User: The target is holocytochrome c-type synthase, with this sequence: MDVVSNAAASSSNLNTQRQRSSIPIAASQLPQHQQDGADVWMYPSEQQFYNAMKRKGWDPAEPDMQRVVAIHNTVNERAWRHVLAWEALHAADCGQPPRLVRFQGRPSDFSPKARLLNMLGFKLPFDRHDWIVDRCGREVRYVIDFYSGAPQPGVPASMHLDVRPALDSLQAVWDRLRMQAGWVASGRWKDE

The starting minibinder is: MLTEEQIDEIIDHLRERHGLLDASLEYVREALEDADEDDYFGFALVDKDGNTVPVYVYVGYLQ

Modelled complex:
Amino acid sequence: MDVVSNAAASSSNLNTQRQRSSIPIAASQLPQHQQDGADVWMYPSEQQFYNAMKRKGWDPAEPDMQRVVAIHNTVNERAWRHVLAWEALHAADCGQPPRLVRFQGRPSDFSPKARLLNMLGFKLPFDRHDWIVDRCGREVRYVIDFYSGAPQPGVPASMHLDVRPALDSLQAVWDRLRMQAGWVASGRWKDE
Amino acid sequence: MLTEEQIDEIIDHLRERHGLLDASLEYVREALEDADEDDYFGFALVDKDGNTVPVYVYVGYLQ
């Protein structure tokens, strides 16, 4: 998708308005204190999403586009909520809200965890994102694996997200250990 | 992995279209060194007026 791609071919039946996310922006080229805290990432419009799918060789139906965009936006909001849960481990050390600096879709590059799970018989994810999050001026990389849920009668297909800090640092290893210990101590693992 | 020529094409495209600071273009260049041809990005960049601009790059889509 291109920031200026709204000039691409359009359809009169698709919405061109973009929805605001809940995900705050941070530009890496500015010090934290010089950034406008009101800016958020904008989701693509129906028209932009449709055009991007067509460029990838897909033939989406225009009447489906409202639902497709709504699912996309909902999934990204869920992913951000998972990131916030991880960032809460650092609330004592960082009094600023986390912000998203950039993301990278890696559809052909499976994460090490996804590869291991696949060797154990689980399906591969259909997409992978890396999100770079600003934590008080420090960039933290998150890995997100997107898995399809099984369809059920009367229920739209679900999507399972696996969101975690990448193991780039000892802090990330420690965060994973702390989150795991909290999950065990809470007893939530018994419900799963 | 992208070639240096492919990265240069992306950077030149962004320079033409967005009025970005050189620091923003260097930030994009650094991120692209780790990219495959079917990767895509959203960047939060700074333009020459000091505004934060979200920029999306689909690597395999560039001419």

Where does it sit?

Reply: Its first strand pairs with the target's backbone, with binder Tyr40, Gly42 and Ala44 hydrogen-bonding to target Gly105, Phe103 and Val101. From the binder's second helix, Tyr27 reaches target Arg102, while Pro54 and Tyr56 on its second strand lie against target Trp41. All structures and changes in binding here are predictions, not measurements.

User: As a first step, do p.Tyr27His and p.Phe43Met make the association less stable?

Reply: Yes, it is predicted to be less stable, so the starting design stays. Binder Tyr27 rests against target Ser28 and Arg102, hydrogen-bonding to the arginine, whereas the shorter histidine meets Gln29 instead. Binder Met43 keeps the phenylalanine's contact with Arg102. The lost tyrosine bond may matter, but the replacements are not tested separately.

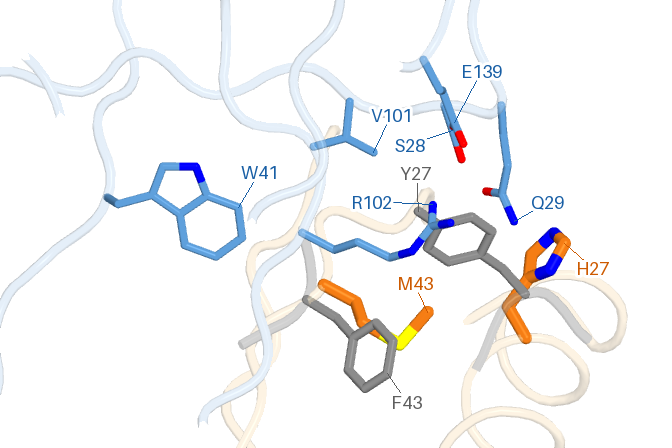
Close-up of p.Tyr27His and p.Phe43Met near target Gln29 and Arg102, with old side chains gray, new ones orange and target residues blue. Each close-up shows one of several predicted models, with close polar atoms joined by dashes; the description keeps to bonds found in a majority of the models.

User: Do p.Asp34Glu, p.Tyr40Phe, p.Phe41Leu and p.Phe43Trp reduce affinity?

Reply: Yes, predicted affinity falls sharply, and the set is dropped. The variant cannot be placed reliably, so its contacts are unknown. Beforehand, binder Asp34 forms a salt bridge with target Arg106, and binder Tyr40 hydrogen-bonds to target Asp127 and His129. Phenylalanine lacks the hydroxyl for those bonds, which is one possible cost.

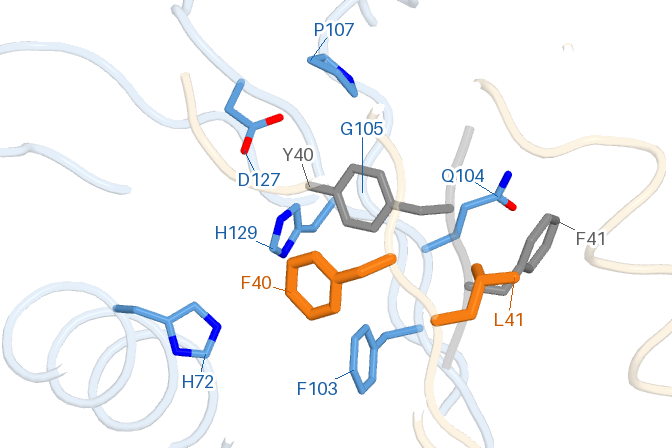
Replacements p.Tyr40Phe and p.Phe41Leu beside target Gln104, Asp127 and His129.

User: Are p.Gly42Asp, p.Phe43Ala, p.Val46Leu and p.Tyr58Trp a gain or a loss?

Reply: A large predicted loss, so none is kept. No dependable arrangement emerges. Binder Gly42 normally pairs with target Phe103, where a charged side chain might crowd the strands. Alanine at binder position 43 also removes the ring that lies on target Arg102.

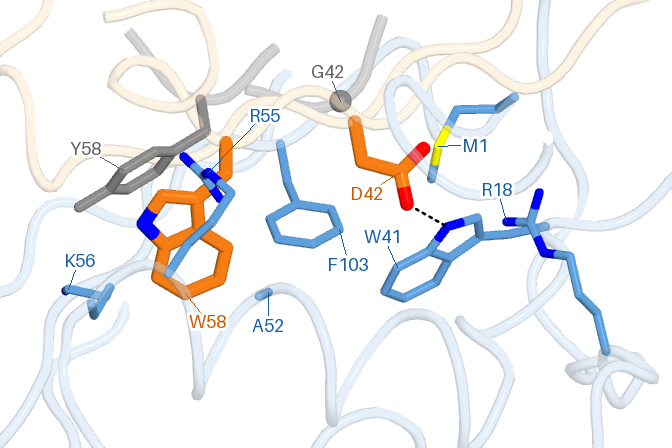
Replacements p.Gly42Asp and p.Tyr58Trp with target Trp41, Arg55, Lys56 and Phe103.

User: Would p.Ser24Asn, p.Asp38Trp, p.Tyr40Ile and p.Phe41Leu tighten or loosen the grip?

Reply: Loosen it greatly, by prediction, leaving the start as the best design so far. The binder's placement is again uncertain. Its Asp38 ordinarily hydrogen-bonds to target Ser108, a role that bulky tryptophan may fill poorly, and isoleucine cannot reproduce the side-chain bonds of its Tyr40.

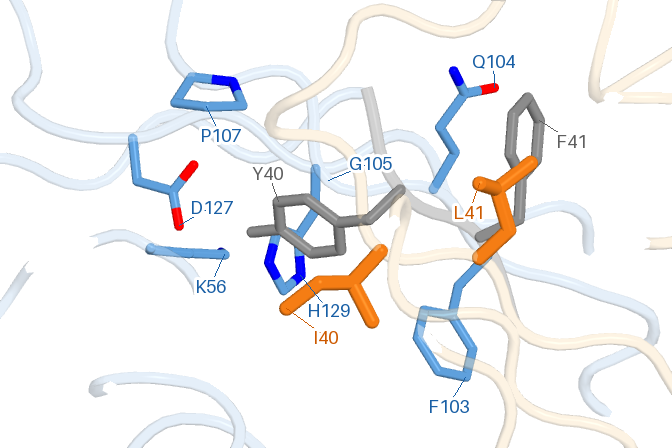
Replacements p.Tyr40Ile and p.Phe41Leu near target Gln104, Pro107, Asp127 and His129.

User: Do p.Val53Leu and p.Gly60Lys make the association less stable?

Reply: No, the modelled association becomes more stable, and both carry forward. Binder Val53 has no lasting target contact, while the longer leucine grazes target Ile25, and neighbouring binder Pro54 now settles against that isoleucine. Binder position 60 has no steady partner before or after. Extra nonpolar packing may help, though the contacts explain little.

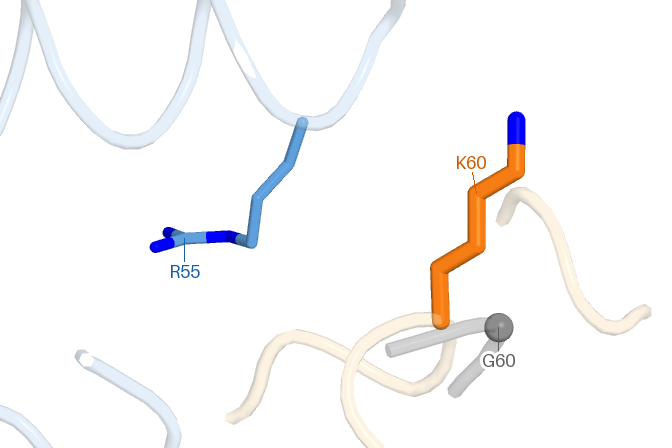
Replacement p.Gly60Lys with target Arg55.

User: Do p.Tyr27Ser and p.Phe41Leu reduce affinity?

Reply: Yes, computed affinity drops steeply, and both are discarded. Binder Ser27 only brushes target Gln29, giving up the tyrosine's hold on Arg102. Binder Leu41 still meets target Gln104, but binder Ala44 and Thr52 lose contact with target Ile25. Serine is probably too short to stand in for tyrosine, though the leucine may share the blame.

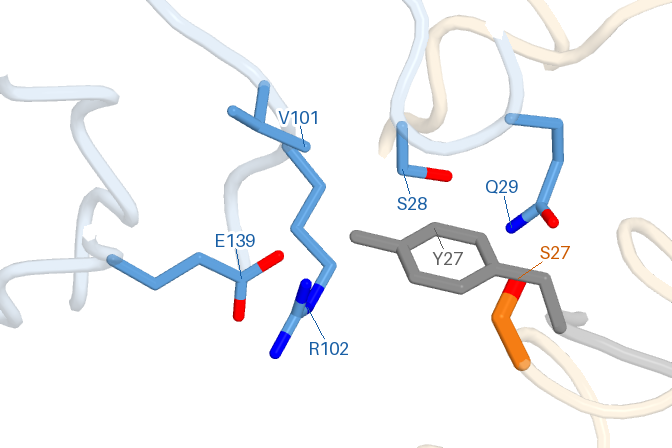
Replacement p.Tyr27Ser near target Ser28, Gln29 and Arg102.

User: Is the variant with p.Leu14Phe and p.Ala44Pro a gain or a loss?

Reply: A heavy loss in the prediction, so it is set aside. Beforehand, binder Leu14 touches target Val3, and binder Ala44 bonds to the backbone of target Val101. The variant has no trustworthy pose, but proline lacks an amide hydrogen and could disrupt that strand pairing.

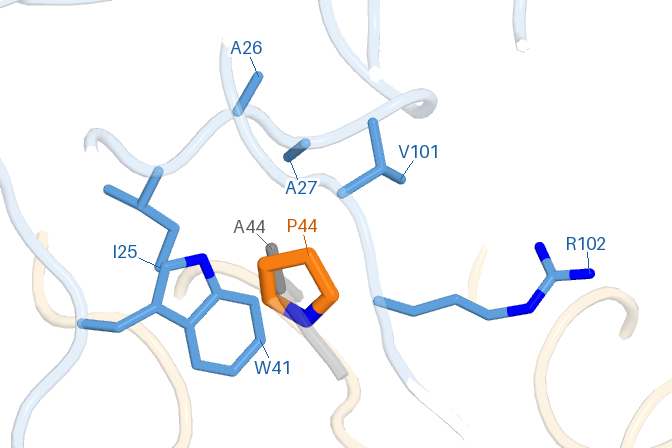
Replacement p.Ala44Pro, laid onto the earlier design's pose, near target Ile25, Trp41 and Val101.

User: Would p.Thr52Leu and p.Pro54Met tighten or loosen the grip?

Reply: They are predicted to tighten it, and both join the best design so far. Binder Thr52 touches only target Ile25, whereas leucine also reaches target Ala26, Ala27 and Asp39. Binder Met54 retains target Trp41 but gives up Ile25. Nearby, binder Tyr56 trades its hydrogen bond to target Arg18 for one to Trp41. Broader coverage of the target loop and removal of proline from a strand could both contribute.

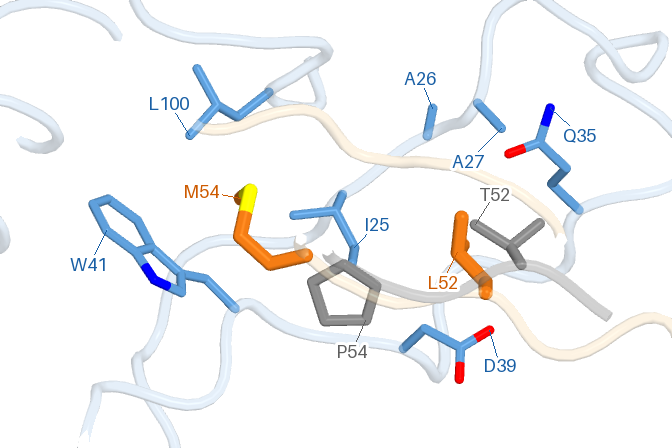
Replacements p.Thr52Leu and p.Pro54Met beside target Ile25, Ala26, Ala27 and Trp41.

User: Do p.Tyr40Asn and p.Ala44Leu make the association less stable?

Reply: Yes, far less stable as modelled, so neither stays. Binder Asn40 keeps the backbone bond to target Gly105 but loses the ring's packing and the bonds to Asp127 and His129. Binder Leu44 preserves the pairing with target Val101 and adds contact with Ala26. That points toward the missing tyrosine, without clearing the leucine.

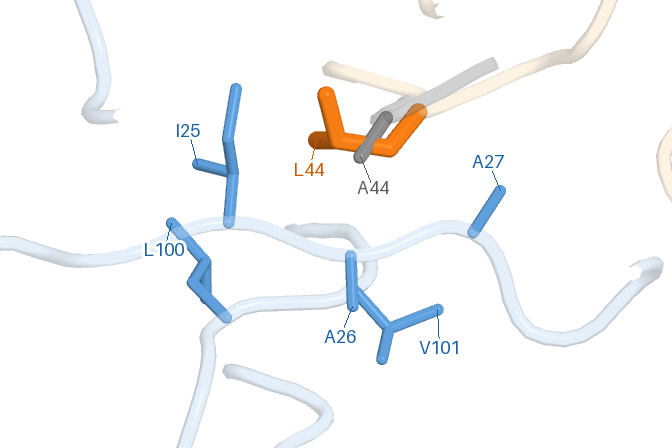
Replacement p.Ala44Leu near target Ile25, Ala26 and Val101.

User: Do p.Tyr27Leu, p.Tyr40Asn, p.Phe43Trp and p.Ala44Val reduce affinity?

Reply: Yes, they reduce the expected affinity and are not retained. Binder Leu27 loses the tyrosine's hydrogen bonds to target Arg102 and Glu139, and binder Asn40 again keeps only its backbone bond. Binder Trp43 stays on Arg102, while binder Val44 adds contacts with target Ala26, Ala27 and Gln29. Those additions might explain why the loss is milder than in the previous step.

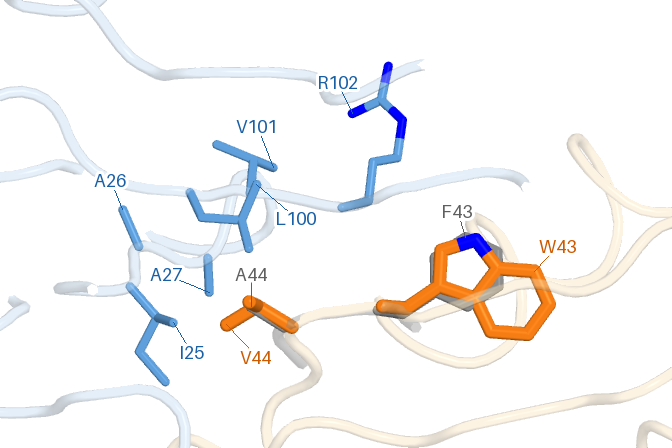
Replacements p.Ala44Val and p.Phe43Trp with target Ile25, Ala27, Val101 and Arg102.

User: Are p.Ala44Pro and p.Pro54Met's reversal, p.Met54Pro, a gain or a loss?

Reply: A large computed loss, so the binder keeps Ala44 and Met54. Its Pro44 still touches target Val101, but the backbone hydrogen bond disappears, as proline's chemistry would suggest. Binder Pro54 meets target Trp41 as methionine does, while binder Leu52 loses target Ala27. Interrupted strand pairing is a likely contributor.

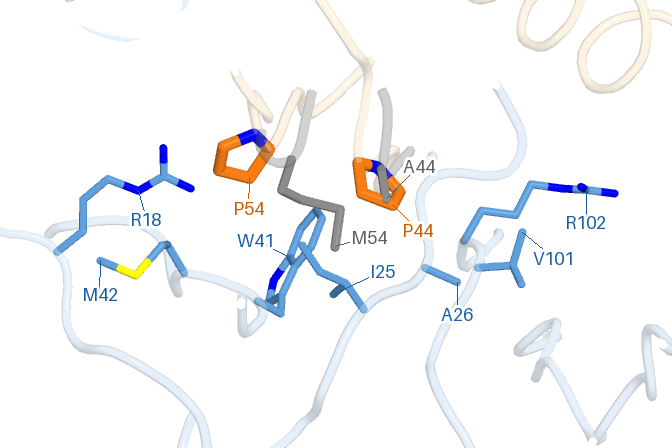
Replacements p.Ala44Pro and p.Met54Pro near target Trp41, Val101 and Arg102.

User: Would p.Arg17Lys, p.Ala31Val, p.Val59Pro and p.Leu62Ile tighten or loosen the grip?

Reply: Tighten it, according to the prediction, and all four carry forward. Binder Val31 lies against target Arg102 as alanine does, offering more nonpolar surface, and binder Ile62 newly grazes target Arg55. Binder positions 17 and 59 have no persistent target contact either way. Some packing elsewhere is lost, so the contacts do not clearly explain the gain.

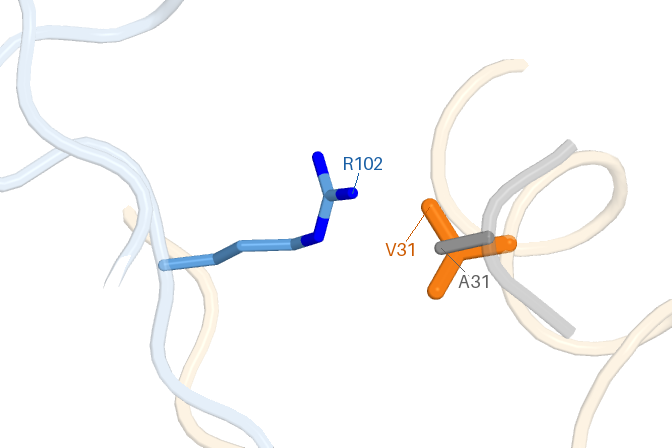
Replacement p.Ala31Val beside target Arg102.

User: Do p.Lys17Arg, p.Leu21Ser, p.Tyr27Glu and p.Leu52Gln make the association less stable?

Reply: No, predicted stability is about the same, and the best design so far is unchanged. Binder Glu27 replaces the tyrosine's contacts with a salt bridge to the same target residue, Arg102. Binder Gln52 keeps leucine's packing and adds hydrogen bonds to target Asp39 and the Ala27 backbone. Binder Arg17 approaches the like-charged target Arg55, while binder Ser21 makes no steady contact. Benefits and costs may cancel.

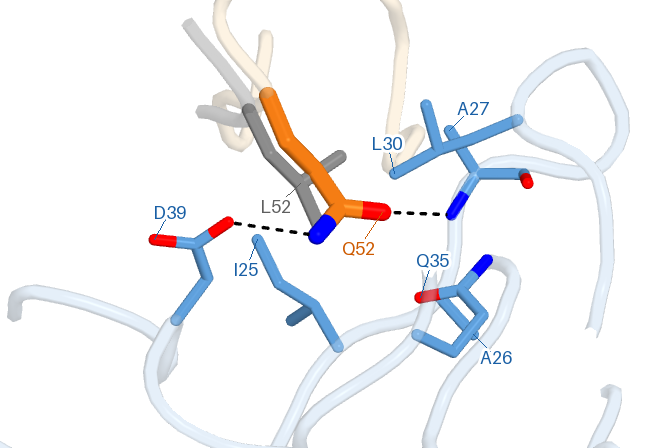
Replacement p.Leu52Gln near target Ile25, Ala27 and Asp39.

User: Do p.Phe41Glu and p.Leu45Gly reduce affinity?

Reply: Yes, modelled affinity is much lower, so both are dropped. Binder Glu41 stays against target Gln104 and even adds a hydrogen bond, while binder position 45 only skims the target before and after. However, binder Asp38 loses its bond to target Ser108, and binder Tyr40 loses target Pro107. Removing a ring and introducing flexible glycine may unsettle the strand.

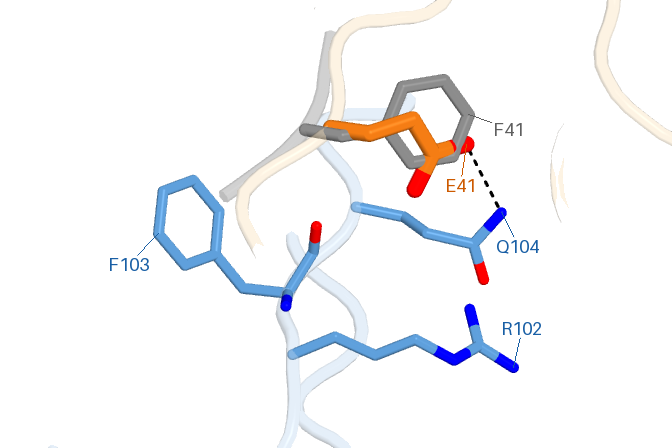
Replacement p.Phe41Glu with target Arg102, Phe103 and Gln104.

User: Are p.Asp39Tyr, p.Gly42Ser, p.Leu52Thr and p.Tyr58Phe a gain or a loss?

Reply: A large predicted loss, and none is adopted. Beforehand, binder Asp39 hydrogen-bonds to target Gln104, and binder Tyr58 rests on target Lys56. No reliable complex emerges afterward, so the cause is unresolved. Crowding at binder position 42 and reduced loop coverage at 52 are both plausible.

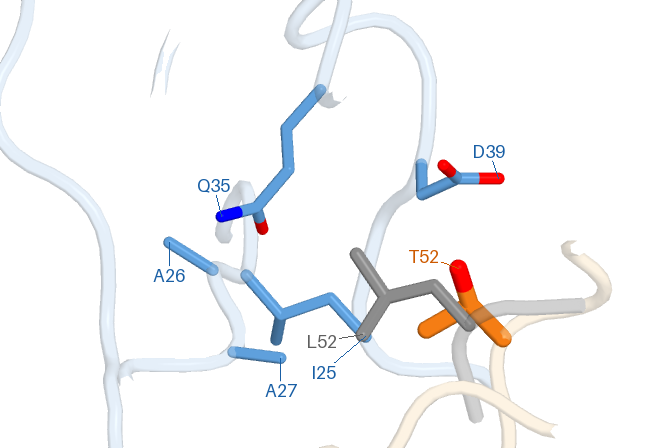
Replacement p.Leu52Thr, laid onto the earlier design's pose, near target Ile25, Ala26, Ala27 and Asp39.

User: Which design is best overall?

Reply: The one carrying p.Arg17Lys, p.Ala31Val, p.Thr52Leu, p.Val53Leu, p.Pro54Met, p.Val59Pro, p.Gly60Lys and p.Leu62Ile. It is predicted to bind far better than the start, with a confidently modelled interface.

Its sequence is: MLTEEQIDEIIDHLREKHGLLDASLEYVREVLEDADEDDYFGFALVDKDGNLLMVYVYPKYIQ

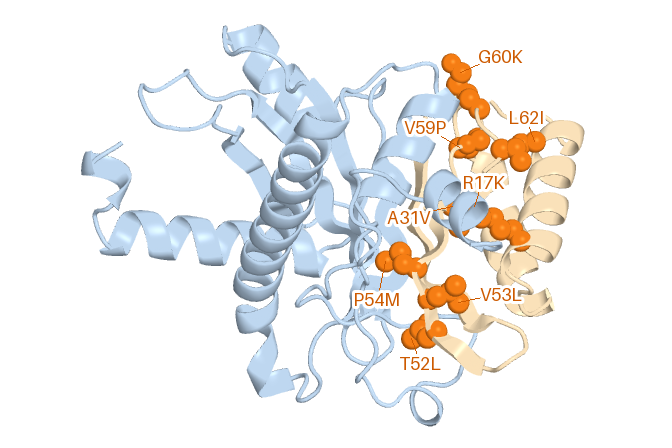
The whole final complex, with the target pale blue, the binder pale orange and side chains that differ from the start as orange spheres.

User: What does this target want from a binder?

Reply: The predictions favor an unbroken strand paired with target Val101, Phe103 and Gly105. On the binder, that means glycine at 42, a small residue such as alanine at 44, and phenylalanines at 41 and 43 against target Gln104 and Arg102. Tyrosine at 40 supplies both a ring for packing and a hydroxyl for target Asp127 and His129.

Beside the strand, they favor a binder residue at 27 that engages target Arg102, either tyrosine or possibly glutamate, with valine nearby at 31. Binder position 52 suits a side chain long enough to cover target Ile25 through Ala27, such as leucine or perhaps glutamine, while binder Met54 and Tyr56 engage target Trp41.

They disfavor binders with proline at 44, a side chain at 42, glycine at 45, or no Tyr40 or Phe41, and those whose residue 27 lets go of target Arg102. Because every step combines replacements, each of these preferences remains an inference.